# Sequential redesign of a minibinder against an LPS-assembly lipoprotein

The target was the LPS-assembly lipoprotein from the endosymbiont of *Bathymodiolus septemdierum* str. Myojin knoll, possibly a single domain of it.

Target sequence: MSITGNSNGAFATEFKKHLSAKAERTLTVKIGDEVQKQQAIAYTKGVASSYTLILSVPVEISRGKKILLSKKLTASTTVSDITTSQADRLRIGDSYVQLRKALVVKLLRRLNALK

Starting binder, 81 residues: SNVDDRVANKIAILVKKTLSKKKAKKVIRNLEKFLRAARKGDTKKAKKYLEKILKILKGSDDAPIYEARDLVLDLLDALDD

A model of the two together, with the target as the first chain:
């Protein structure tokens, strides 16, 4: 299997952990750039205190010159009781780690279905 | 849900125009079983029917079937969320 595009970023690094030495050699996965978004969904005393966290990664799976899938993989989660503390910045960071793992699962599911 | 129904209808349209009549019927039958299981909240059965559809779609190089397969996978993703 060949990995192209953003092949050394956080998403690609997580994805590579799941590849075996015998990974499908005829498939190419082009990985786009991560997009992280935070959308306020609740307010406490006029200040945003709950968010939907969204992670998106564009991917393209091909065999030779034939594109088999071109899709923006997306996952989201909700975080509540967010303040400006260091603990809450770590909670948000961990949430994106978990969202990234969820997107890798979605990518692996597509690759397995295309074998 | 209304989302599940819409996605299932898209899959049905794609398989009807691309697969043999026999294979398309098998996919549609399993889509109906999926919808019933999902409405009852029976996640195990719902997943089972989607996996049966994936087996029927396996090996096709037709562009509409790649789209149909990805829509089935979208339904599987939703069951895990």

Nothing here was tested at the bench: the structures and every effect on binding are a model's predictions.

## 1. Mutant D61S/Y66L/D74P

The starting design was the first incumbent. Two swaps lay at or near the start of the binder's helix 4: D61S in the preceding loop, where D61 made only slight contact with target K66, and Y66L, where the tyrosine ring rested against the same lysine. The third, D74P, fell within the helix, at an aspartate forming salt bridges with target K71 and R110.

The mutant is expected to be a much weaker binder, and the incumbent stayed. The model no longer placed it confidently, so no new contacts could be read. Proline disrupts helices and cannot replace the aspartate's charge, which probably contributed, though the three swaps were not separated.

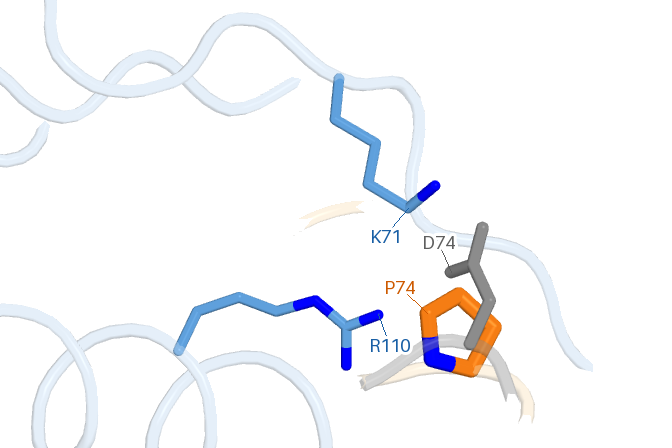
Close-up of D74P laid onto the earlier design's pose, with the old side chain in gray, the new one in orange and target residues K71 and R110 in blue. Only one of the repeated predictions is pictured each time, with dashes for its possible hydrogen bonds; some don't hold up in repeat predictions, and the text doesn't count them.

## 2. Mutant D61S/Y66R

D61S returned, this time beside Y66R. The swaps again concerned the loop aspartate that lightly touched target K66 and the tyrosine lying against that lysine.

Computed binding was essentially unchanged, and the incumbent was kept. S61 still made slight contact with K66, while R66 brought a second positive charge near it. Repulsion might have been expected to cost affinity, but no clear penalty appeared, and the contacts do not explain why.

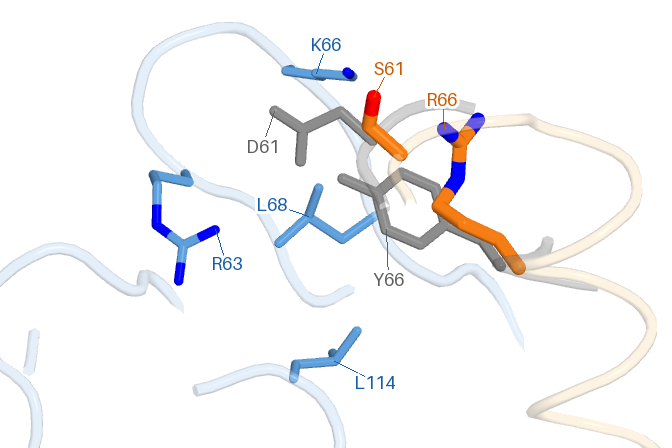
Close-up of Y66R and D61S, with target residues R63, K66, L68 and L114.

## 3. Mutant D61E/D77S

D61E lengthened the loop side chain while keeping its negative charge. D77S altered a helix 4 aspartate that lay against target K106 and formed salt bridges with R109 and R110.

This mutant is predicted to bind far worse, so the incumbent stood. No reliable pose remained from which to read contacts. The likelier culprit is D77S, since serine is uncharged and cannot form salt bridges with the two arginines, but D61E was not tested apart from it.

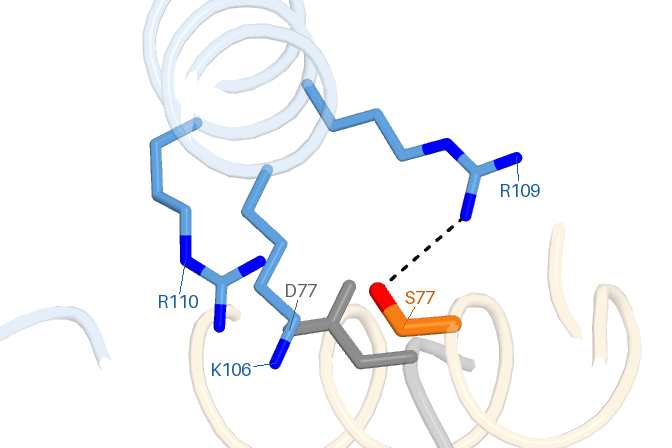
Close-up of D77S, with target residues K106, R109 and R110.

## 4. Mutant Y66K/L73I

Y66K put a lysine where the tyrosine had rested against target K66. L73I exchanged one aliphatic side chain for another of equal size but different branching, at a helix 4 position that touched target R109, R110 and A113.

The pair is predicted to impair binding severely, and the incumbent was retained. The model gave no dependable placement. Because Y66R had been neutral, positive charge at 66 is not a sufficient explanation; L73I, or the combination, may matter more, but this remains open.

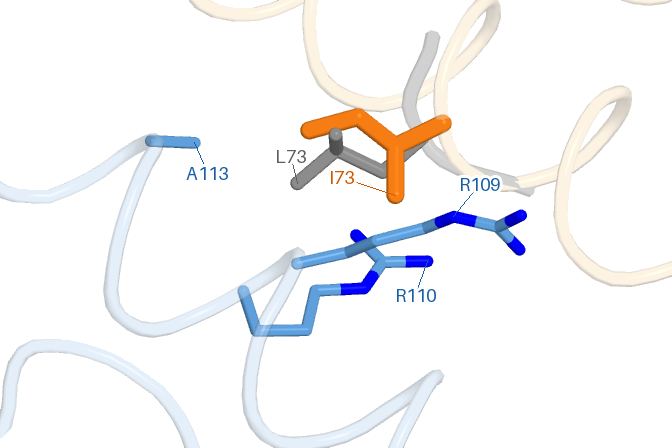
Close-up of L73I, with target residues R109, R110 and A113.

## 5. Mutant Y66H/R69Q

Y66H replaced the tyrosine beside target K66 with a smaller aromatic residue. One helical turn along, R69Q removed a positive charge from a side chain that only grazed target A113 and L114.

Computed binding went up by a large margin, and this mutant became the incumbent. H66 now touched L114, while the Q69 side chain lay against A113 and hydrogen-bonded to its backbone. There were costs: L73 lost its contact with A113, and binder K58 came near target K115, which is also positive. The neutral, polar glutamine probably suited the A113 backbone better than arginine had, although the share owed to each swap is unknown.

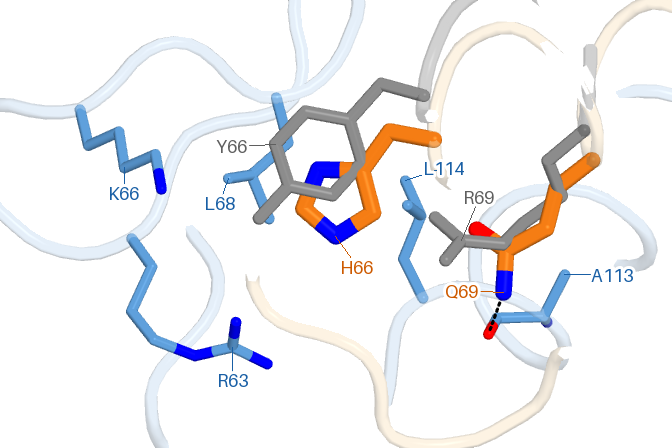
Close-up of Y66H and R69Q, with target residues R63, K66, L68, A113 and L114.

## 6. Mutant D70G/D74F/D77E

Three helix 4 aspartates changed together. D70 lay against target L69 and K71 and formed salt bridges with K71 and R110; D74 formed salt bridges with the same two basic residues; D77 touched K106 and formed salt bridges with R109 and R110. Glycine and phenylalanine replaced the first two, and glutamate the third.

A much weaker binder is expected, and the incumbent was unchanged. Its pose could not be trusted. D77E preserved the negative charge, whereas D70G and D74F removed every polar side-chain group facing K71 and R110, a plausible source of the loss.

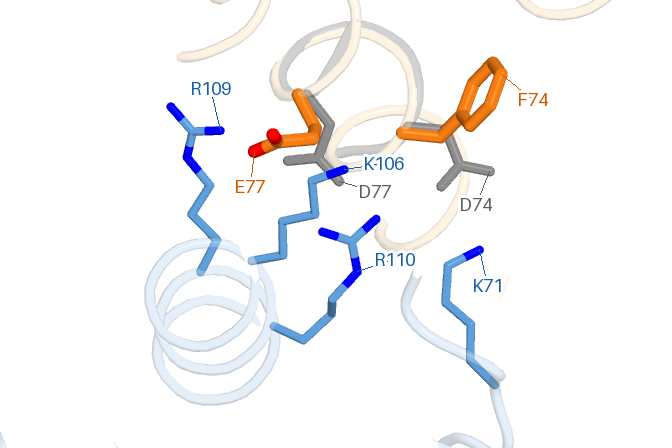
Close-up of D77E and D74F laid onto the earlier design's pose, with target residues K71, K106, R109 and R110.

## 7. Mutant H66F/D80E

H66F placed a larger, nonpolar ring where histidine had touched target L114. Near the end of helix 4, D80E lengthened an acidic side chain that formed a salt bridge with target R109.

The mutant is predicted to bind worse, and the incumbent remained. Several contacts nevertheless looked favorable: F66 reached both L68 and L114, E80 kept its salt bridge and also lay against R109, D61 gained a salt bridge with K66, and K58 no longer sat near K115. Against these, Q69 lost both its hydrogen bond and its contact with A113. The bulk of F66 may have disturbed that neighboring interaction, though D80E cannot be excluded.

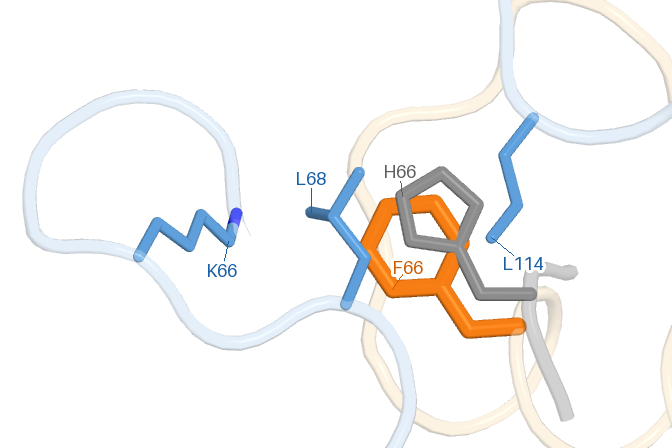
Close-up of H66F, with target residues K66, L68 and L114.

## 8. Mutant G59S/D70Y/L76F

G59S changed a loop glycine in slight contact with target K115. D70Y substituted a large aromatic residue for the aspartate paired with K71 and R110, and L76F enlarged a helix 4 side chain lying against R109.

Affinity is expected to be greatly reduced, leaving the incumbent in place. No credible pose was obtained. Tyrosine is bulkier than aspartate and lacks its negative charge, so D70Y is a reasonable suspect, but the other two swaps may have contributed.

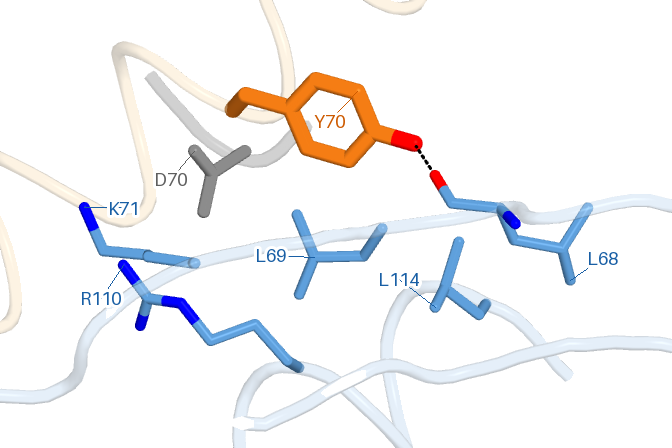
Close-up of D70Y, with target residues L68, L69, K71, R110 and L114.

## 9. Mutant K58L/L73T/D74A

K58L removed a loop lysine that hydrogen-bonded to the backbone of target N112 but also sat near positively charged K115. L73T made a nonpolar position beside R109 and R110 smaller and more polar. D74A took away the carboxylate facing K71 and R110.

Computed binding went down sharply, and the incumbent was not replaced. The binder's position was again too uncertain to interpret. Alanine offers no polar group to K71 or R110, which may account for part of the loss; the contributions of K58L and L73T are unresolved.

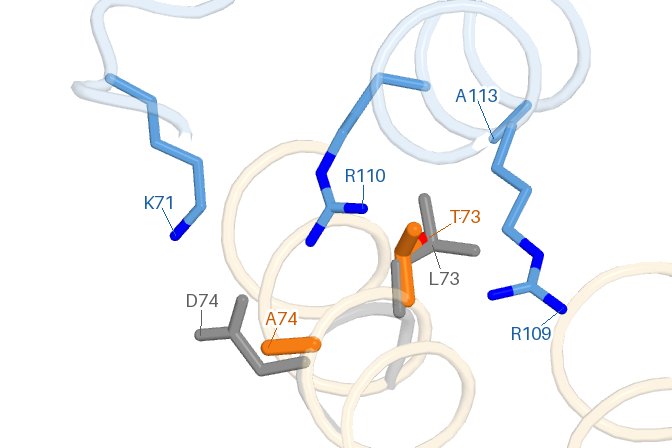
Close-up of D74A and L73T laid onto the earlier design's pose, with target residues K71, R109, R110 and A113.

## 10. Mutant H66V/L76M

H66V put a compact nonpolar side chain at the position touching target L114. L76M exchanged leucine for the more flexible methionine against target R109.

The mutant is predicted to bind better, and it became the new incumbent. V66 and M76 kept the contacts of the residues they replaced. Around them, G59 formed a backbone-to-backbone hydrogen bond with A113, D61 touched L68, and K58 was no longer close to K115, although K47 now lay near the like-charged R109. Valine's nonpolar character probably suits L114, but the gain belongs to the pair.

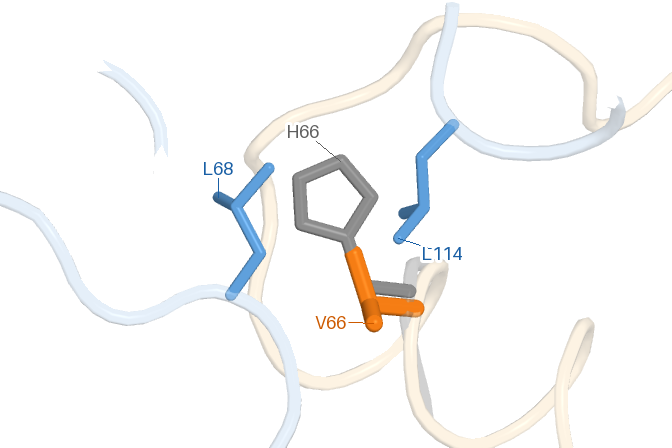
Close-up of H66V, with target residues L68 and L114.

## 11. Mutant D61E/L73F

By this stage D61 formed a salt bridge with target R63, hydrogen-bonded through its own backbone to K66 and touched L68. D61E extended its side chain. L73F introduced a bulky ring at the leucine lying against R109 and R110.

The change is predicted to impair binding severely, so the incumbent was kept. E61 preserved all three interactions, F73 added a contact with A113, and D81 gained a salt bridge with K106. However, G59 lost its backbone hydrogen bond with A113, and Q69 lost both its hydrogen bond and its contact there. Crowding by the larger F73 is one possible reason.

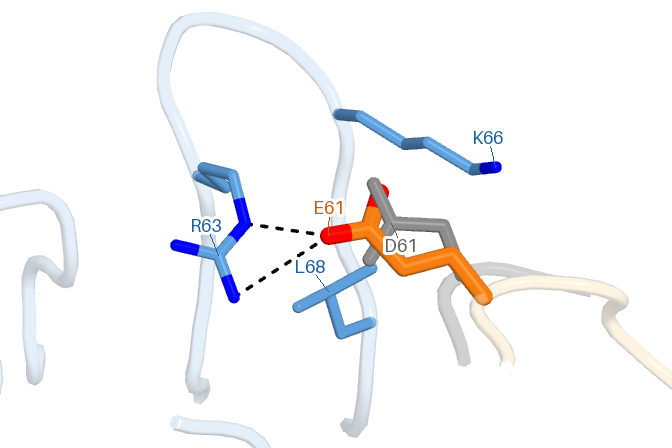
Close-up of D61E, with target residues R63, K66 and L68.

## 12. Mutant Q69M/L75F/M76I

Q69M replaced the glutamine that touched A113 and hydrogen-bonded to its backbone. L75F enlarged a helix 4 side chain without a lasting contact with the target. M76I put a branched aliphatic residue against R109.

This is expected to be a stronger binder, and it took over as the incumbent. M69 still lay against A113 without the hydrogen bond, I76 remained against R109, and F75 stayed out of contact. K58 now touched N112 and A113, and D81 formed a salt bridge with K106. A nonpolar methionine plausibly suits the alanine surface, but the three swaps were not tested singly.

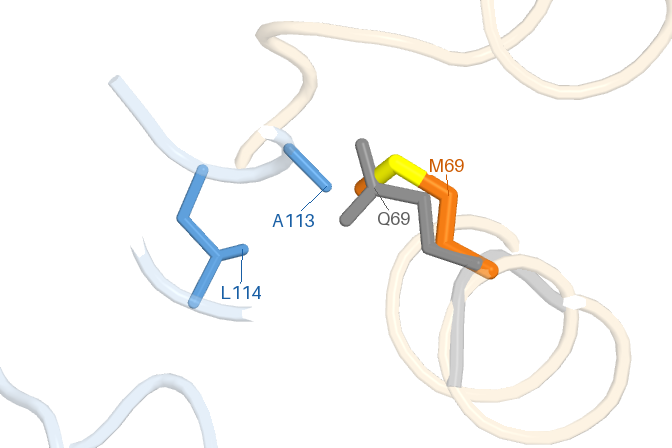
Close-up of Q69M, with target residues A113 and L114.

## 13. Mutant D5E/D62E

D5E lay in helix 1 and D62E in the loop before helix 4. Neither aspartate had a lasting contact with the target, and both swaps kept the negative charge while adding length.

Predicted affinity was about the same, and the incumbent stayed. Neither glutamate gained a contact, in keeping with conservative swaps away from the interface.

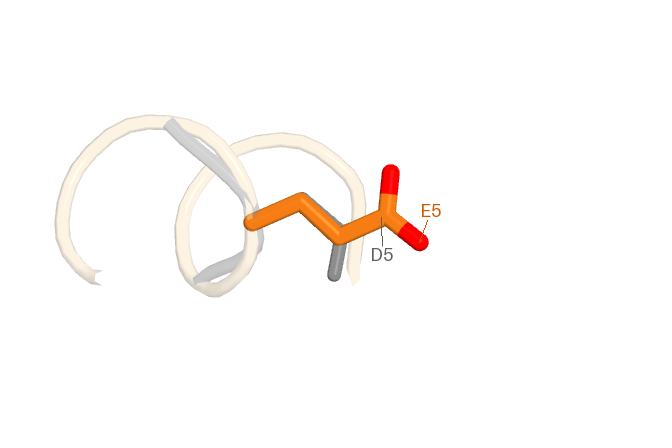
Close-up of D5E, with no target residue close enough to be drawn.

## 14. Mutant D70T/D77N

Two of the central aspartates changed. D70 served K71 and R110 while touching L69; D77 served R109 and R110 while touching K106. Threonine and asparagine are both uncharged.

The mutant is expected to be a far weaker binder, and the incumbent held. The model could not position it with confidence. Losing two negative charges opposite a strongly basic surface is the likely reason, though the pair does not show which loss mattered more.

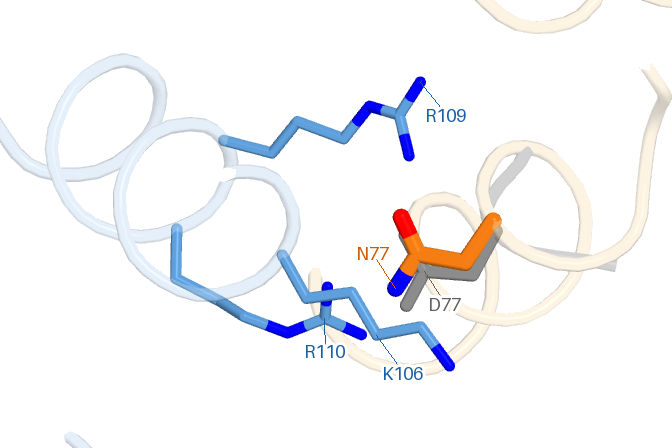
Close-up of D77N laid onto the earlier design's pose, with target residues K106, R109 and R110.

## 15. Mutant S60A/D70A

S60A removed a loop hydroxyl from a residue in slight contact with target L114. D70A cut back the aspartate that paired with K71 and R110 and rested against L69.

Computed binding fell greatly, and the incumbent was retained. Here the contacts could be read: A70 only brushed L69, with both salt bridges gone, and A60 touched nothing. K58 also lost N112 and A113, and D61 lost L68. Since S60 had contributed so little contact, the missing charge at 70 is the more likely cause.

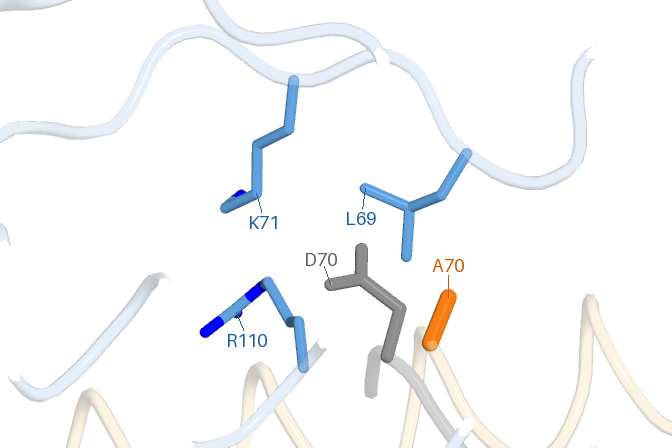
Close-up of D70A, with target residues L69, K71 and R110.

## 16. Mutant S60D/V66I/D74V

S60D added a negative charge in the loop near L114. V66I enlarged the aliphatic side chain resting on that leucine. D74V replaced the aspartate paired with K71 and R110 by a nonpolar residue.

The combination is predicted to reduce affinity greatly, so the incumbent remained. The binder shifted on the target: V74 met A102 instead, D60 and I66 made no lasting contact, and the K58 and D61 side-chain contacts with N112, A113 and L68 disappeared. Valine cannot form polar interactions with K71 and R110, which may have favored the shift, but the other swaps could have helped cause it.

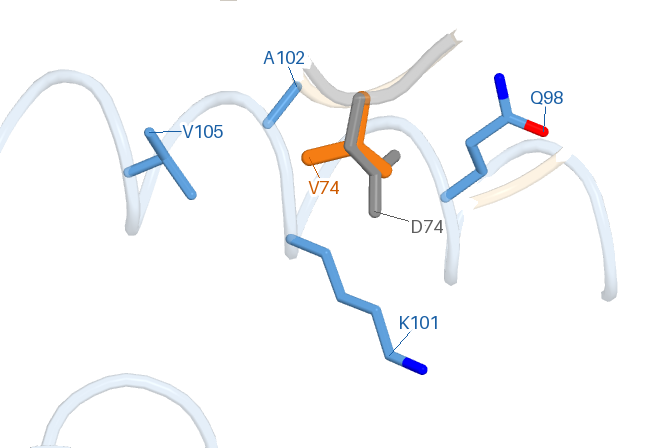
Close-up of D74V, with the old binder laid onto the new pose and target residues Q98, K101, A102 and V105.

## 17. Mutant L19A/D74N

L19A shortened a loop residue with no lasting contact with the target. D74N kept nearly the same size as the aspartate facing K71 and R110 but removed its charge.

Predicted binding was level with the incumbent, which was not replaced. N74 hydrogen-bonded to both K71 and R110, while K58 lost its contact with N112. Retained polarity probably explains why this swap was tolerated.

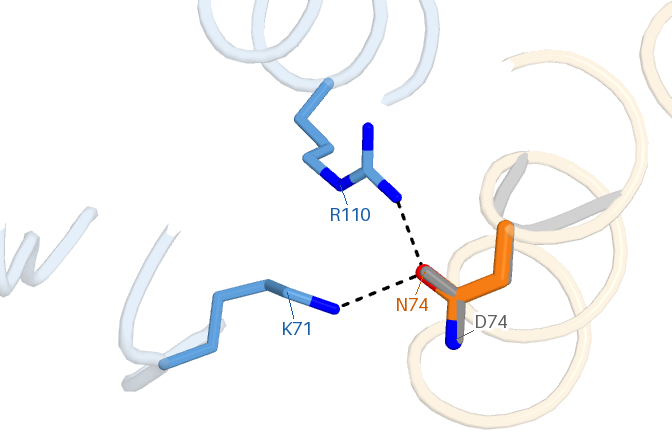
Close-up of D74N, with target residues K71 and R110.

## The final design

The overall best was the twelfth mutant, which differed from the starting design by Y66V, R69M, L75F and L76I. It is expected to be a far stronger binder than the start.

Final binder sequence: SNVDDRVANKIAILVKKTLSKKKAKKVIRNLEKFLRAARKGDTKKAKKYLEKILKILKGSDDAPIVEAMDLVLDFIDALDD

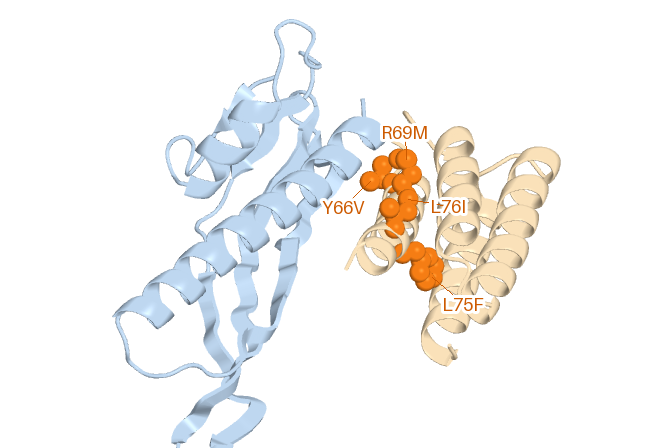
The whole final complex, with the target in pale blue, the binder in pale orange and the side chains that differ from the start as orange spheres.

## What this target wants from a binder

The predictions favor an acidic helix set against the target's basic surface. Position 70 should stay aspartate, facing K71 and R110: glycine, tyrosine, threonine and alanine all appeared in much weaker mutants, with D70A the most telling. Position 77 also appears to need a negative charge for R109 and R110, as serine and asparagine accompanied large losses; glutamate was tried only alongside two disruptive swaps. Position 74 needs a polar partner for K71 and R110, but not necessarily a charged one, since asparagine was tolerated while proline, phenylalanine, alanine and valine accompanied large losses. Acids at 80 and 81 complete the pattern through R109 and K106.

Between these acids, nonpolar side chains of suitable size are favored. Valine at 66 suits L114, whereas phenylalanine and isoleucine there came with losses. Methionine at 69 suits A113, and isoleucine at 76 lies well against R109. Leucine at 73 is best left alone, since isoleucine, threonine and phenylalanine all occurred in much weaker mutants, though never by themselves. In the loop, K58, G59 and D61 add supporting contacts, but their individual worth is less certain.

What to avoid, then, is removing the acids at 70 and 77, putting a nonpolar residue or proline at 74, or crowding the helix near A113 and L114. Because most swaps were made together, these are preferences to test singly, not fixed rules.